Client: The target is the LWR-salt protein from Haloferacales.

Target sequence: MGLTYVFRVRFYLETAAGVHTDPREFETVVRVTPPEPGESGWMLFRDALWRGEVNDDVYARQLAESWLDVSVVACEFAELRTDEDALDDLREVIAANLDEFNAESVREVLHKYFGSAIHIKSNE

Starting nanobody, numbered sequentially: EVQLVESGGGLVQAGGSLRLFCAASGFTFSNRLTAWLRQAPGKRREWVALILAGGIARYADSVKDRFTISRDNAKNTVSLQMNSLKPEDTAIYFCARATGGFLDLWGQGTQVTVSS

Co-folded model of the target and the binder:
């Protein structure tokens, strides 16, 4: 329930010389629940995304490394998963802070950063 | 002193179950990647399961759907539930910790023997 950022992350693990493992690269899905809209760090989308993709591969890998404490090869954005109530809350806070996005409408902000990657899940 | 200690190994018949435990002293598991690896005689050590700092688990294909890794932060332990055991699961099982993607601490291992 609420807003969830969904990322696909590839990472690897290293071992001491003489210890061989297979595989050494792994893939996982990371779900990030942001702070409530209006709280510190609520604008992760502005800092990390552009038109539904990560805006900077280096920054995205650093974020994933901070979440997982592993060496990250790649971090890709999959979607914003949300329900209608959480999306409405986000819209309200965007509207109240519209000047921070260099945009003329909430719709423009959402498209600018999320593109078409917003997925509204059914209420269950 | 920083240590990992595995326990719970033993002899079990094929189709049976065992639960391994990894206890940490000198650090906490809650914000660290922990892995189970195993080494059968004459073979290289291989990944079995891992649990990431955020609780996400990954498994080797050979054990997927039979093994479950979990972490108990209150007891500061990581466990490996092993179901539907096969003779090919016979190995020494090691618990290991990663820091920054590097496995820097290992337990001594616990023997699991699955008889046919």
């Amino acid at each position: 329930m609420g807003l969830t950022y969904v990322f696909r992350v590839r990472f690897y693990l290293e071992t001491a010389a003489g210890v061989h493992t297979d595989p050494r690269e792994f893939e996982t899905v990371v779900r990030v629940t942001p702070p409530e809209p209006g709280e510190s760090g609520w604008m992760l989308f502005r800092d990390a995304l552009w038109r539904g993709e990560v805006n900077d591969d280096v920054y995205a890998r650093q974020l994933a490394e901070s979440w997982l404490d592993v060496s990250v090869v790649a971090c890709e954005f999959a979607e914003l998963r949300t329900d209608e109530d959480a999306l409405d809350d986000l819209r309200e806070v965007i509207a109240a802070n519209l000047d921070e996005f260099n945009a003329e409408s909430v719709r423009e902000v959402l498209h600018k950063y999320f593109g078409s990657a917003i997925h509204i899940k059914s209420n269950e | 002193e920083v240590q990992l200690v595995e326990s719970g190994g033993g002899l079990v018949q094929a189709g049976g179950s065992l639960r391994l435990f990894c206890a940490a002293s000198g650090f906490t598991f809650s914000n660290r990647l922990t892995a189970w690896l195993r080494q059968a005689p004459g073979k290289r050590r291989e990944w079995v399961a891992l649990i990431l700092a955020g609780g996400i688990a990954r498994y080797a294909d050979s054990v997927k759907d039979r093994f479950t890794i979990s972490r108990d932060n209150a007891k500061n332990t990581v466990s490996l539930q092993m179901n539907s055991l096969k003779p090919e699961d016979t190995a020494i099982y090691f618990c290991a910790r990663a820091t920054g993607g590097f496995l820097d601490l290992w337990g001594q291992g616990t023997q699991v023997t699955v008889s046919s």

Consultant: Every structure and binding effect here is computed rather than measured.

Client: The first step mutates the binder with p.Leu33Pro, p.Ile56Ser and p.Leu103Asp. What happens?

Consultant: Leu33 in CDR1 touches target Leu13, and Ile56 in CDR2 grazes target Thr28, Val29 and Leu68. Leu103 in CDR3 meets target Thr15 and pairs backbones with Glu14. Computed binding falls sharply, and no reliable pose emerges. Aspartate may be repelled by target Glu14, but the mutations cannot be separated.

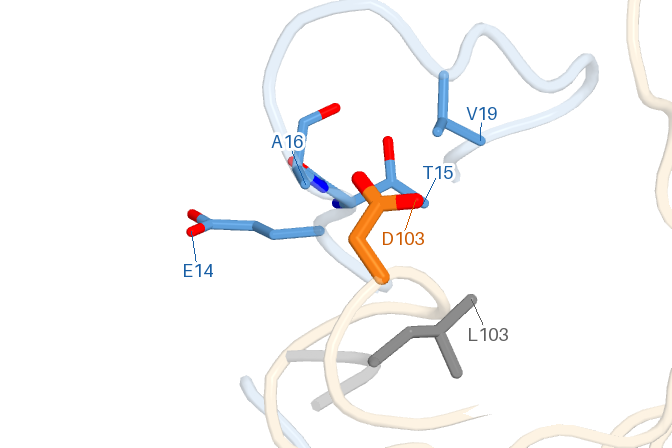
Binder p.Leu103Asp overlaid on the earlier pose near target Glu14 and Thr15, with the old side chain gray, the new orange and the target blue. Dashes in these pictures mark polar contacts in a single prediction; only those that persist from model to model count as bonds in the text.

Client: What about p.Ile56Ser and p.Leu103Asp with p.Gly101Phe?

Consultant: Gly101, also in CDR3, hydrogen-bonds backbone to backbone with target Glu14. This variant is far less likely to bind, by the model, and its placement is uncertain. The shared serine and aspartate are suspects, though neither is isolated.

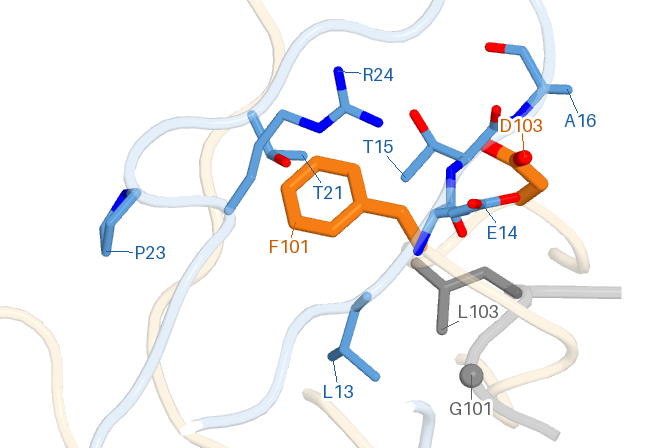
Binder p.Gly101Phe and p.Leu103Asp overlaid on the earlier pose near target Leu13, Glu14 and Thr15.

Client: And p.Leu50Val, p.Gly100Ser and p.Phe102Tyr?

Consultant: Leu50 in CDR2 rests on target Phe26. In CDR3, Gly100's backbone bonds to target Ser71, and Phe102 covers target Glu14 through Ala16. The set is predicted to be deleterious, with no dependable pose to explain why. The starting nanobody remains the working design.

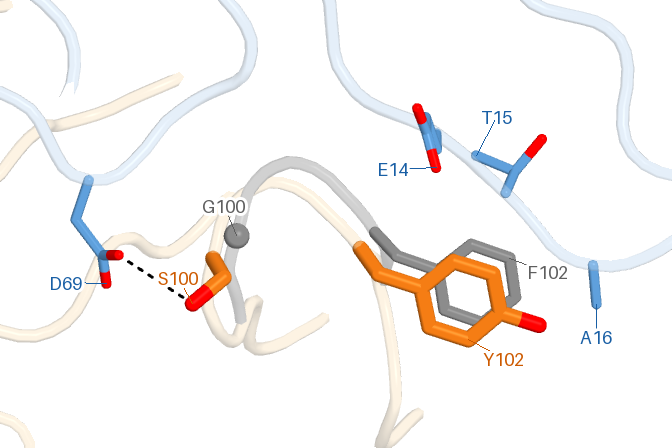
Binder p.Phe102Tyr and p.Gly100Ser near target Glu14, Thr15 and Asp69.

Client: How do p.Ala53His and p.Arg58Met fare in CDR2?

Consultant: Ala53 only brushes target Trp67 and Leu68, as Arg58 does target Glu27 and Thr28. The modelled interaction gets stronger, and both mutations are kept. His53 bonds to target Trp67's backbone and touches Leu68, while Met58 settles against target Phe11, Phe26 and Thr28. Methionine plausibly suits that aromatic patch, although histidine may share the credit.

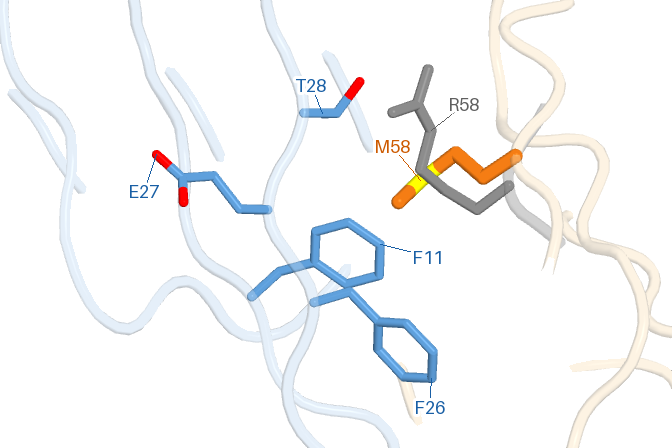
Binder p.Arg58Met near target Phe11, Phe26 and Thr28.

Client: What follows from p.Leu50Phe with p.Phe102Tyr?

Consultant: Leu50 now touches target Phe11, Leu13 and Phe26, and Phe102 still covers target Glu14 through Ala16. The pair is predicted to be neutral and is not kept. Phe50 meets the same partners, and Tyr102 loses target Ala16. Binder Ile56 gains target Thr28 while Met58 loses Phe11, so the shifts may cancel.

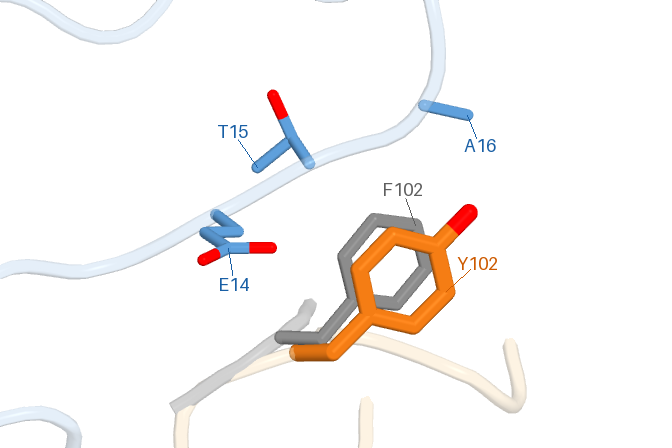
Binder p.Phe102Tyr beside target Glu14, Thr15 and Ala16.

Client: Suppose we combine p.His53Ala, p.Met58Arg and p.Gly101Phe?

Consultant: His53 holds target Trp67 and Leu68, Met58 the aromatic patch, and Gly101 the backbone of target Glu14. Computed binding drops steeply, leaving no trustworthy pose. This amounts to the starting nanobody plus Phe101, so the ring seems poorly accommodated in that background.

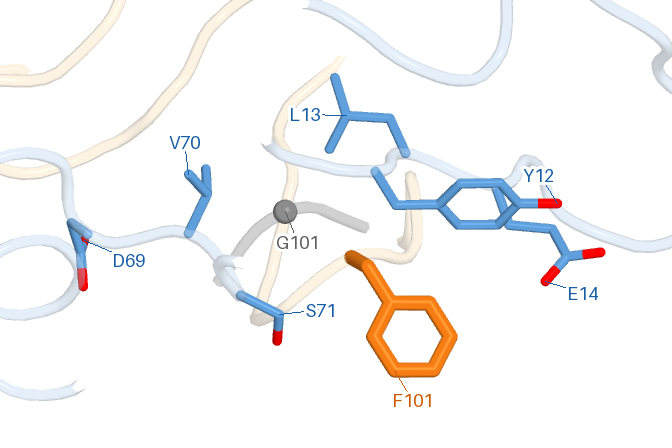
Binder p.Gly101Phe near target Tyr12, Glu14 and Ser71.

Client: And p.Met58Arg with p.Leu103Asp?

Consultant: Met58 lies against target Phe11, Phe26 and Thr28, and Leu103 against target Thr15. The modelled interaction gets much weaker, with no settled arrangement. Both mutations put charge where a nonpolar side chain made contact, which probably costs packing.

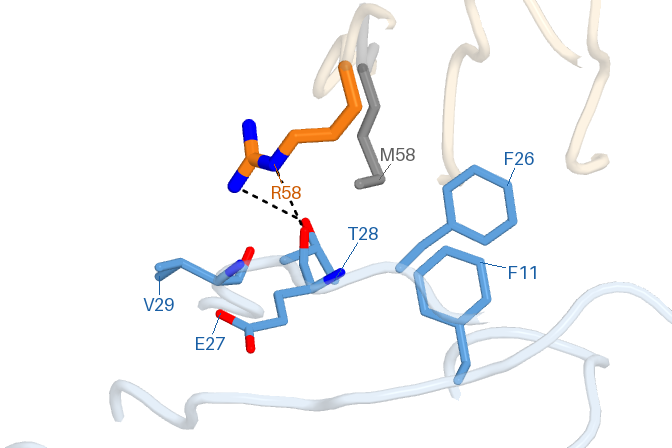
Binder p.Met58Arg near target Phe11, Phe26 and Thr28.

Client: What does p.Ile56Phe do alone?

Consultant: Ile56 touches target Val30 in the working design. The variant is less likely to bind, by the model, and is dropped. Phe56 contacts target Leu68 instead, suggesting that a rigid ring fits this spot less well.

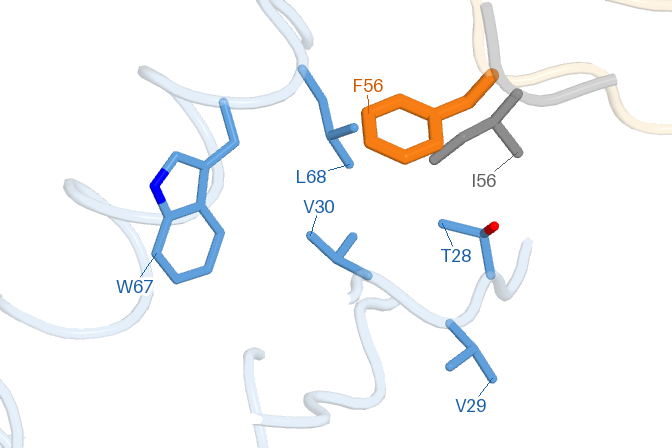
Binder p.Ile56Phe near target Val30 and Leu68.

Client: And p.Gly101Asn?

Consultant: Gly101 offers only its backbone bond to target Glu14. Computed binding goes up, and the mutation joins the working design. Asn101 keeps that bond, touches target Ser71, and bonds to the backbones of target Tyr12 and Ser71. Binder Leu33 gains target Phe11, though His53 loses its bond to Trp67. The new side chain probably fills space that glycine leaves empty.

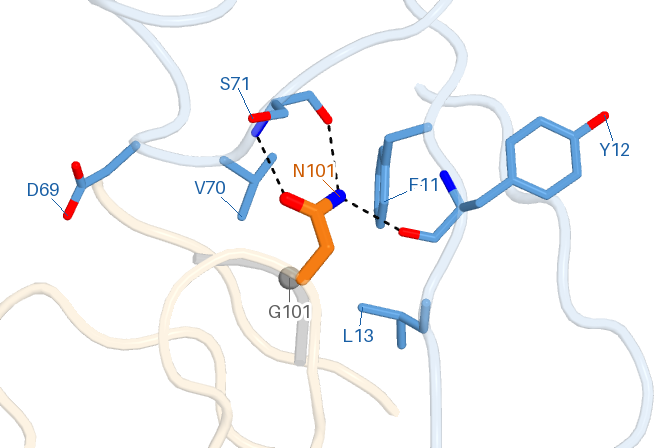
Binder p.Gly101Asn near target Tyr12 and Ser71.

Client: How about p.Ile56Leu with p.Leu103Tyr?

Consultant: Ile56 now only skims target Thr28 through Val30 and Leu68. Leu103 touches target Thr15 and pairs with Glu14. The mutations are predicted to be beneficial, and both carry forward. Leu56 meets target Thr28, while Tyr103 keeps the old contacts and reaches target Leu13 and Thr21. Binder framework residues Arg44 and Arg45 gain bonds to the backbones of target Thr21 and His20, although Leu33 and His53 lose some packing. The broader ring may help seat the framework, but it is not tested alone.

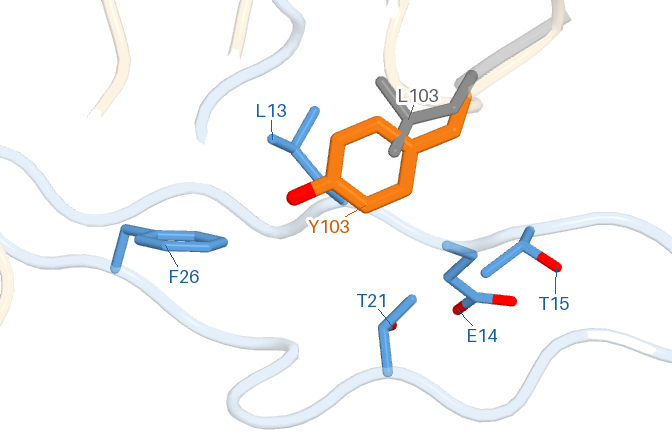
Binder p.Leu103Tyr near target Leu13, Thr15 and Thr21.

Client: What about p.Phe102His?

Consultant: Phe102 lies over target Glu14 and Thr15. Computed binding stays about level, so the working design stands. His102 touches only Glu14, and binder Arg44 loses its bond to target Thr21. The kind of ring here seems to matter little.

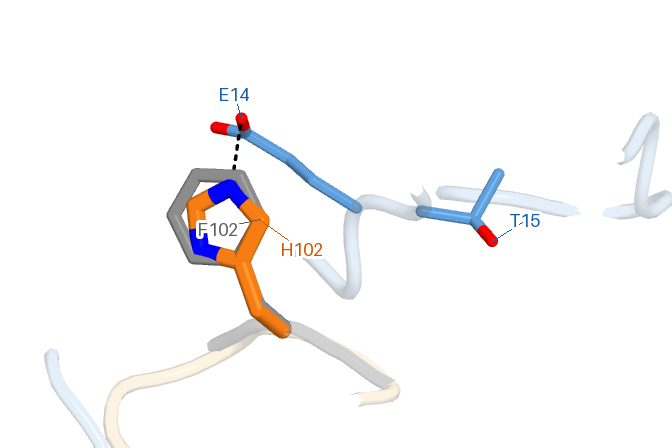
Binder p.Phe102His beside target Glu14 and Thr15.

Client: What comes of p.Leu33Pro, p.Ala57Thr and p.Asn101Phe?

Consultant: Leu33 touches target Leu13, Ala57 in CDR2 has no lasting contact, and Asn101 bonds to target Tyr12, Glu14 and Ser71. This variant is more likely to bind, by the model, and becomes the working design. Pro33 meets target Asp69 and Val70, while Thr57 stays uninvolved. Phe101 retains the Glu14 bond and lies against target Ser71 and Val73. Binder Leu50 trades target Phe26 for Phe11 and Leu13, and His53 gains Trp67. Pro33 and Phe101 each appeared in losing variants earlier, so their value probably depends on the surrounding residues.

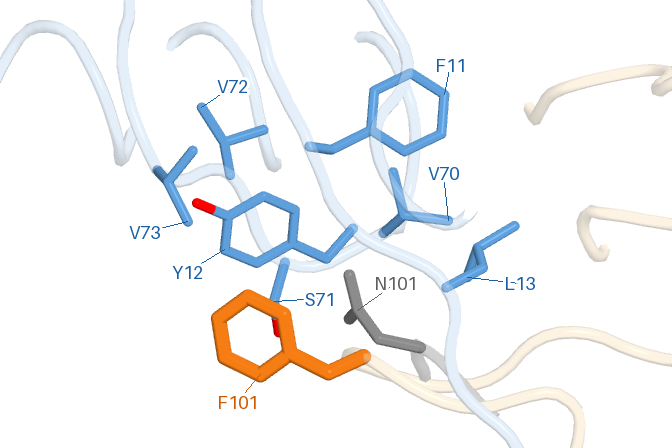
Binder p.Asn101Phe near target Tyr12, Ser71 and Val73.

Client: What if p.Pro33Leu is made alone?

Consultant: Pro33 sits against the target loop at Asp69 and Val70. The modelled interaction gets weaker, so proline stays. Leu33 reaches target Phe11, Leu13 and Val70, but binder His53 loses its contact with target Trp67 and its backbone bond to Leu68. In this background, compact proline may let CDR2 sit closer.

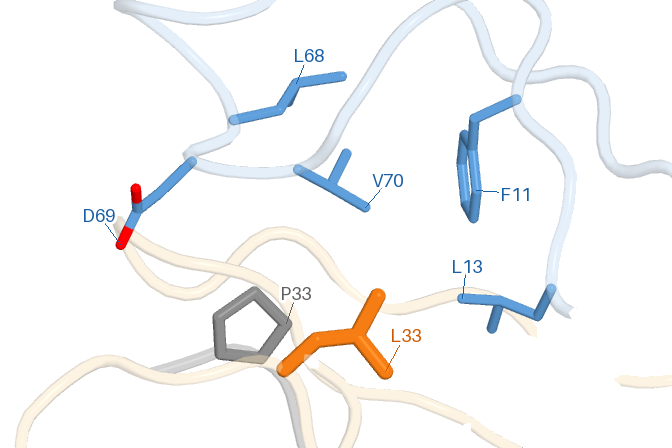
Binder p.Pro33Leu near target Phe11, Leu13 and Val70.

Client: And p.Ala98Trp, p.Phe101Asn and p.Tyr103His in CDR3?

Consultant: Ala98 touches target Leu13, Phe101 meets target Ser71 and Val73, and Tyr103 spans target Leu13 and Thr21. The set is predicted to be strongly deleterious. Trp98 bonds to target Glu14's backbone, and Asn101 to target Tyr12 and Ser71. However, His103 touches target Thr15 instead of Leu13 and Thr21, and binder Arg45 and Trp47 lose their backbone pairing with target Asp22. The added bonds apparently cannot offset a loosened framework.

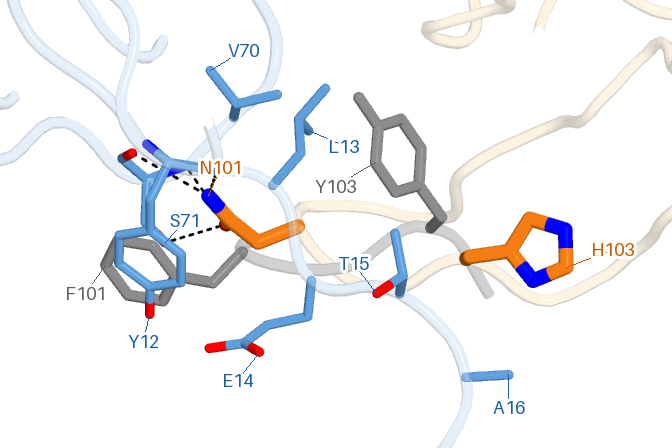
Binder p.Phe101Asn and p.Tyr103His near target Tyr12, Thr15 and Ser71.

Client: How do p.Leu56Tyr and p.Gly100Arg do?

Consultant: Leu56 lightly brushes target Thr28 through Val30 and Leu68, while Gly100 pairs backbones with target Ser71. Computed binding goes down, and neither is kept. Tyr56 touches target Val30 and Leu68 and bonds to Arg31's backbone. Arg100 keeps the pairing, but binder Phe101 loses target Val73. That loss may matter, and the result echoes the earlier ring at 56.

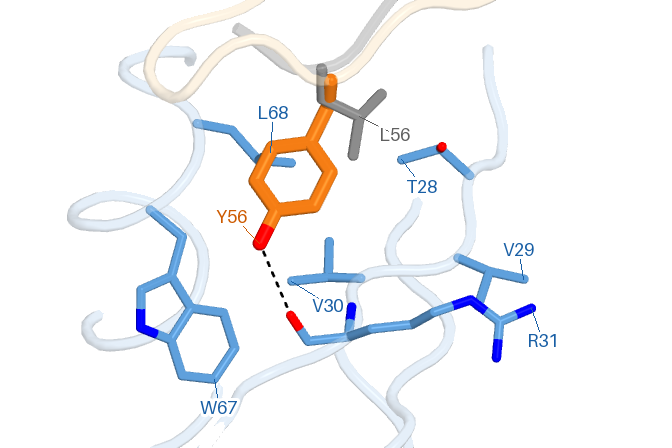
Binder p.Leu56Tyr near target Val30, Arg31 and Leu68.

Client: And p.Leu50Ile with p.Ala98Gln?

Consultant: Both original residues touch target Leu13, and Leu50 also meets target Phe11. The variant is much less likely to bind, by the model, and cannot be placed with confidence. Isoleucine's branching near the backbone or glutamine's polar bulk could disturb this hydrophobic patch.

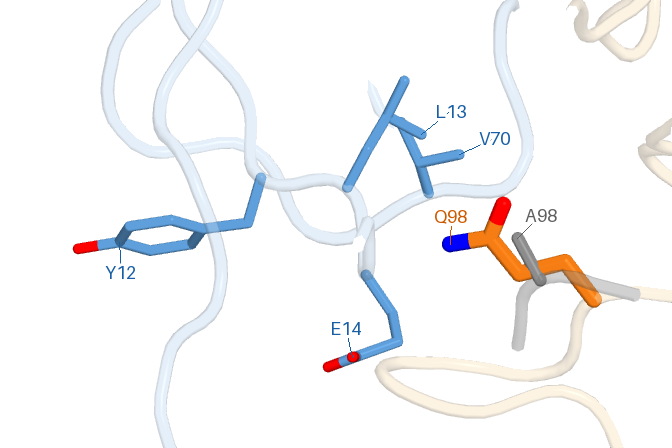
Binder p.Ala98Gln near target Leu13, Glu14 and Val70.

Client: Which design is best overall?

Consultant: The working design, which is predicted to bind far better than the start, with a confidently modelled interface. It carries p.Leu33Pro, p.Ala53His, p.Ile56Leu, p.Ala57Thr, p.Arg58Met, p.Gly101Phe and p.Leu103Tyr.

Final sequence: EVQLVESGGGLVQAGGSLRLFCAASGFTFSNRPTAWLRQAPGKRREWVALILHGGLTMYADSVKDRFTISRDNAKNTVSLQMNSLKPEDTAIYFCARATGFFYDLWGQGTQVTVSS

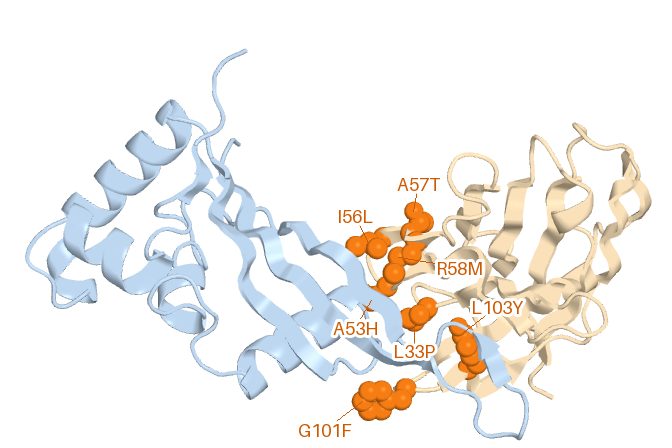
The final complex, with the target pale blue, the binder pale orange and side chains that differ from the start as orange spheres.

Client: So what does this target want from a binder?

Consultant: The predictions favor nonpolar cover for target Phe11, Leu13 and Phe26, supplied by binder Leu50, Leu52, Met58, Ala98 and Tyr103. They also favor backbone pairing: binder 101 and 103 with target Glu14, Gly100 with target Ser71, and framework Arg45 and Trp47 along target His20 to Asp22. Target Trp67 through Val73 suits binder His53, compact Pro33 and, in this setting, Phe101. Binder position 102 appears to accept different rings.

The predictions argue against aromatics at binder position 56. More tentatively, because these appear only in combinations, avoid Asp103, Arg58, Ser56, valine or isoleucine at 50, and larger residues at 98 or 100.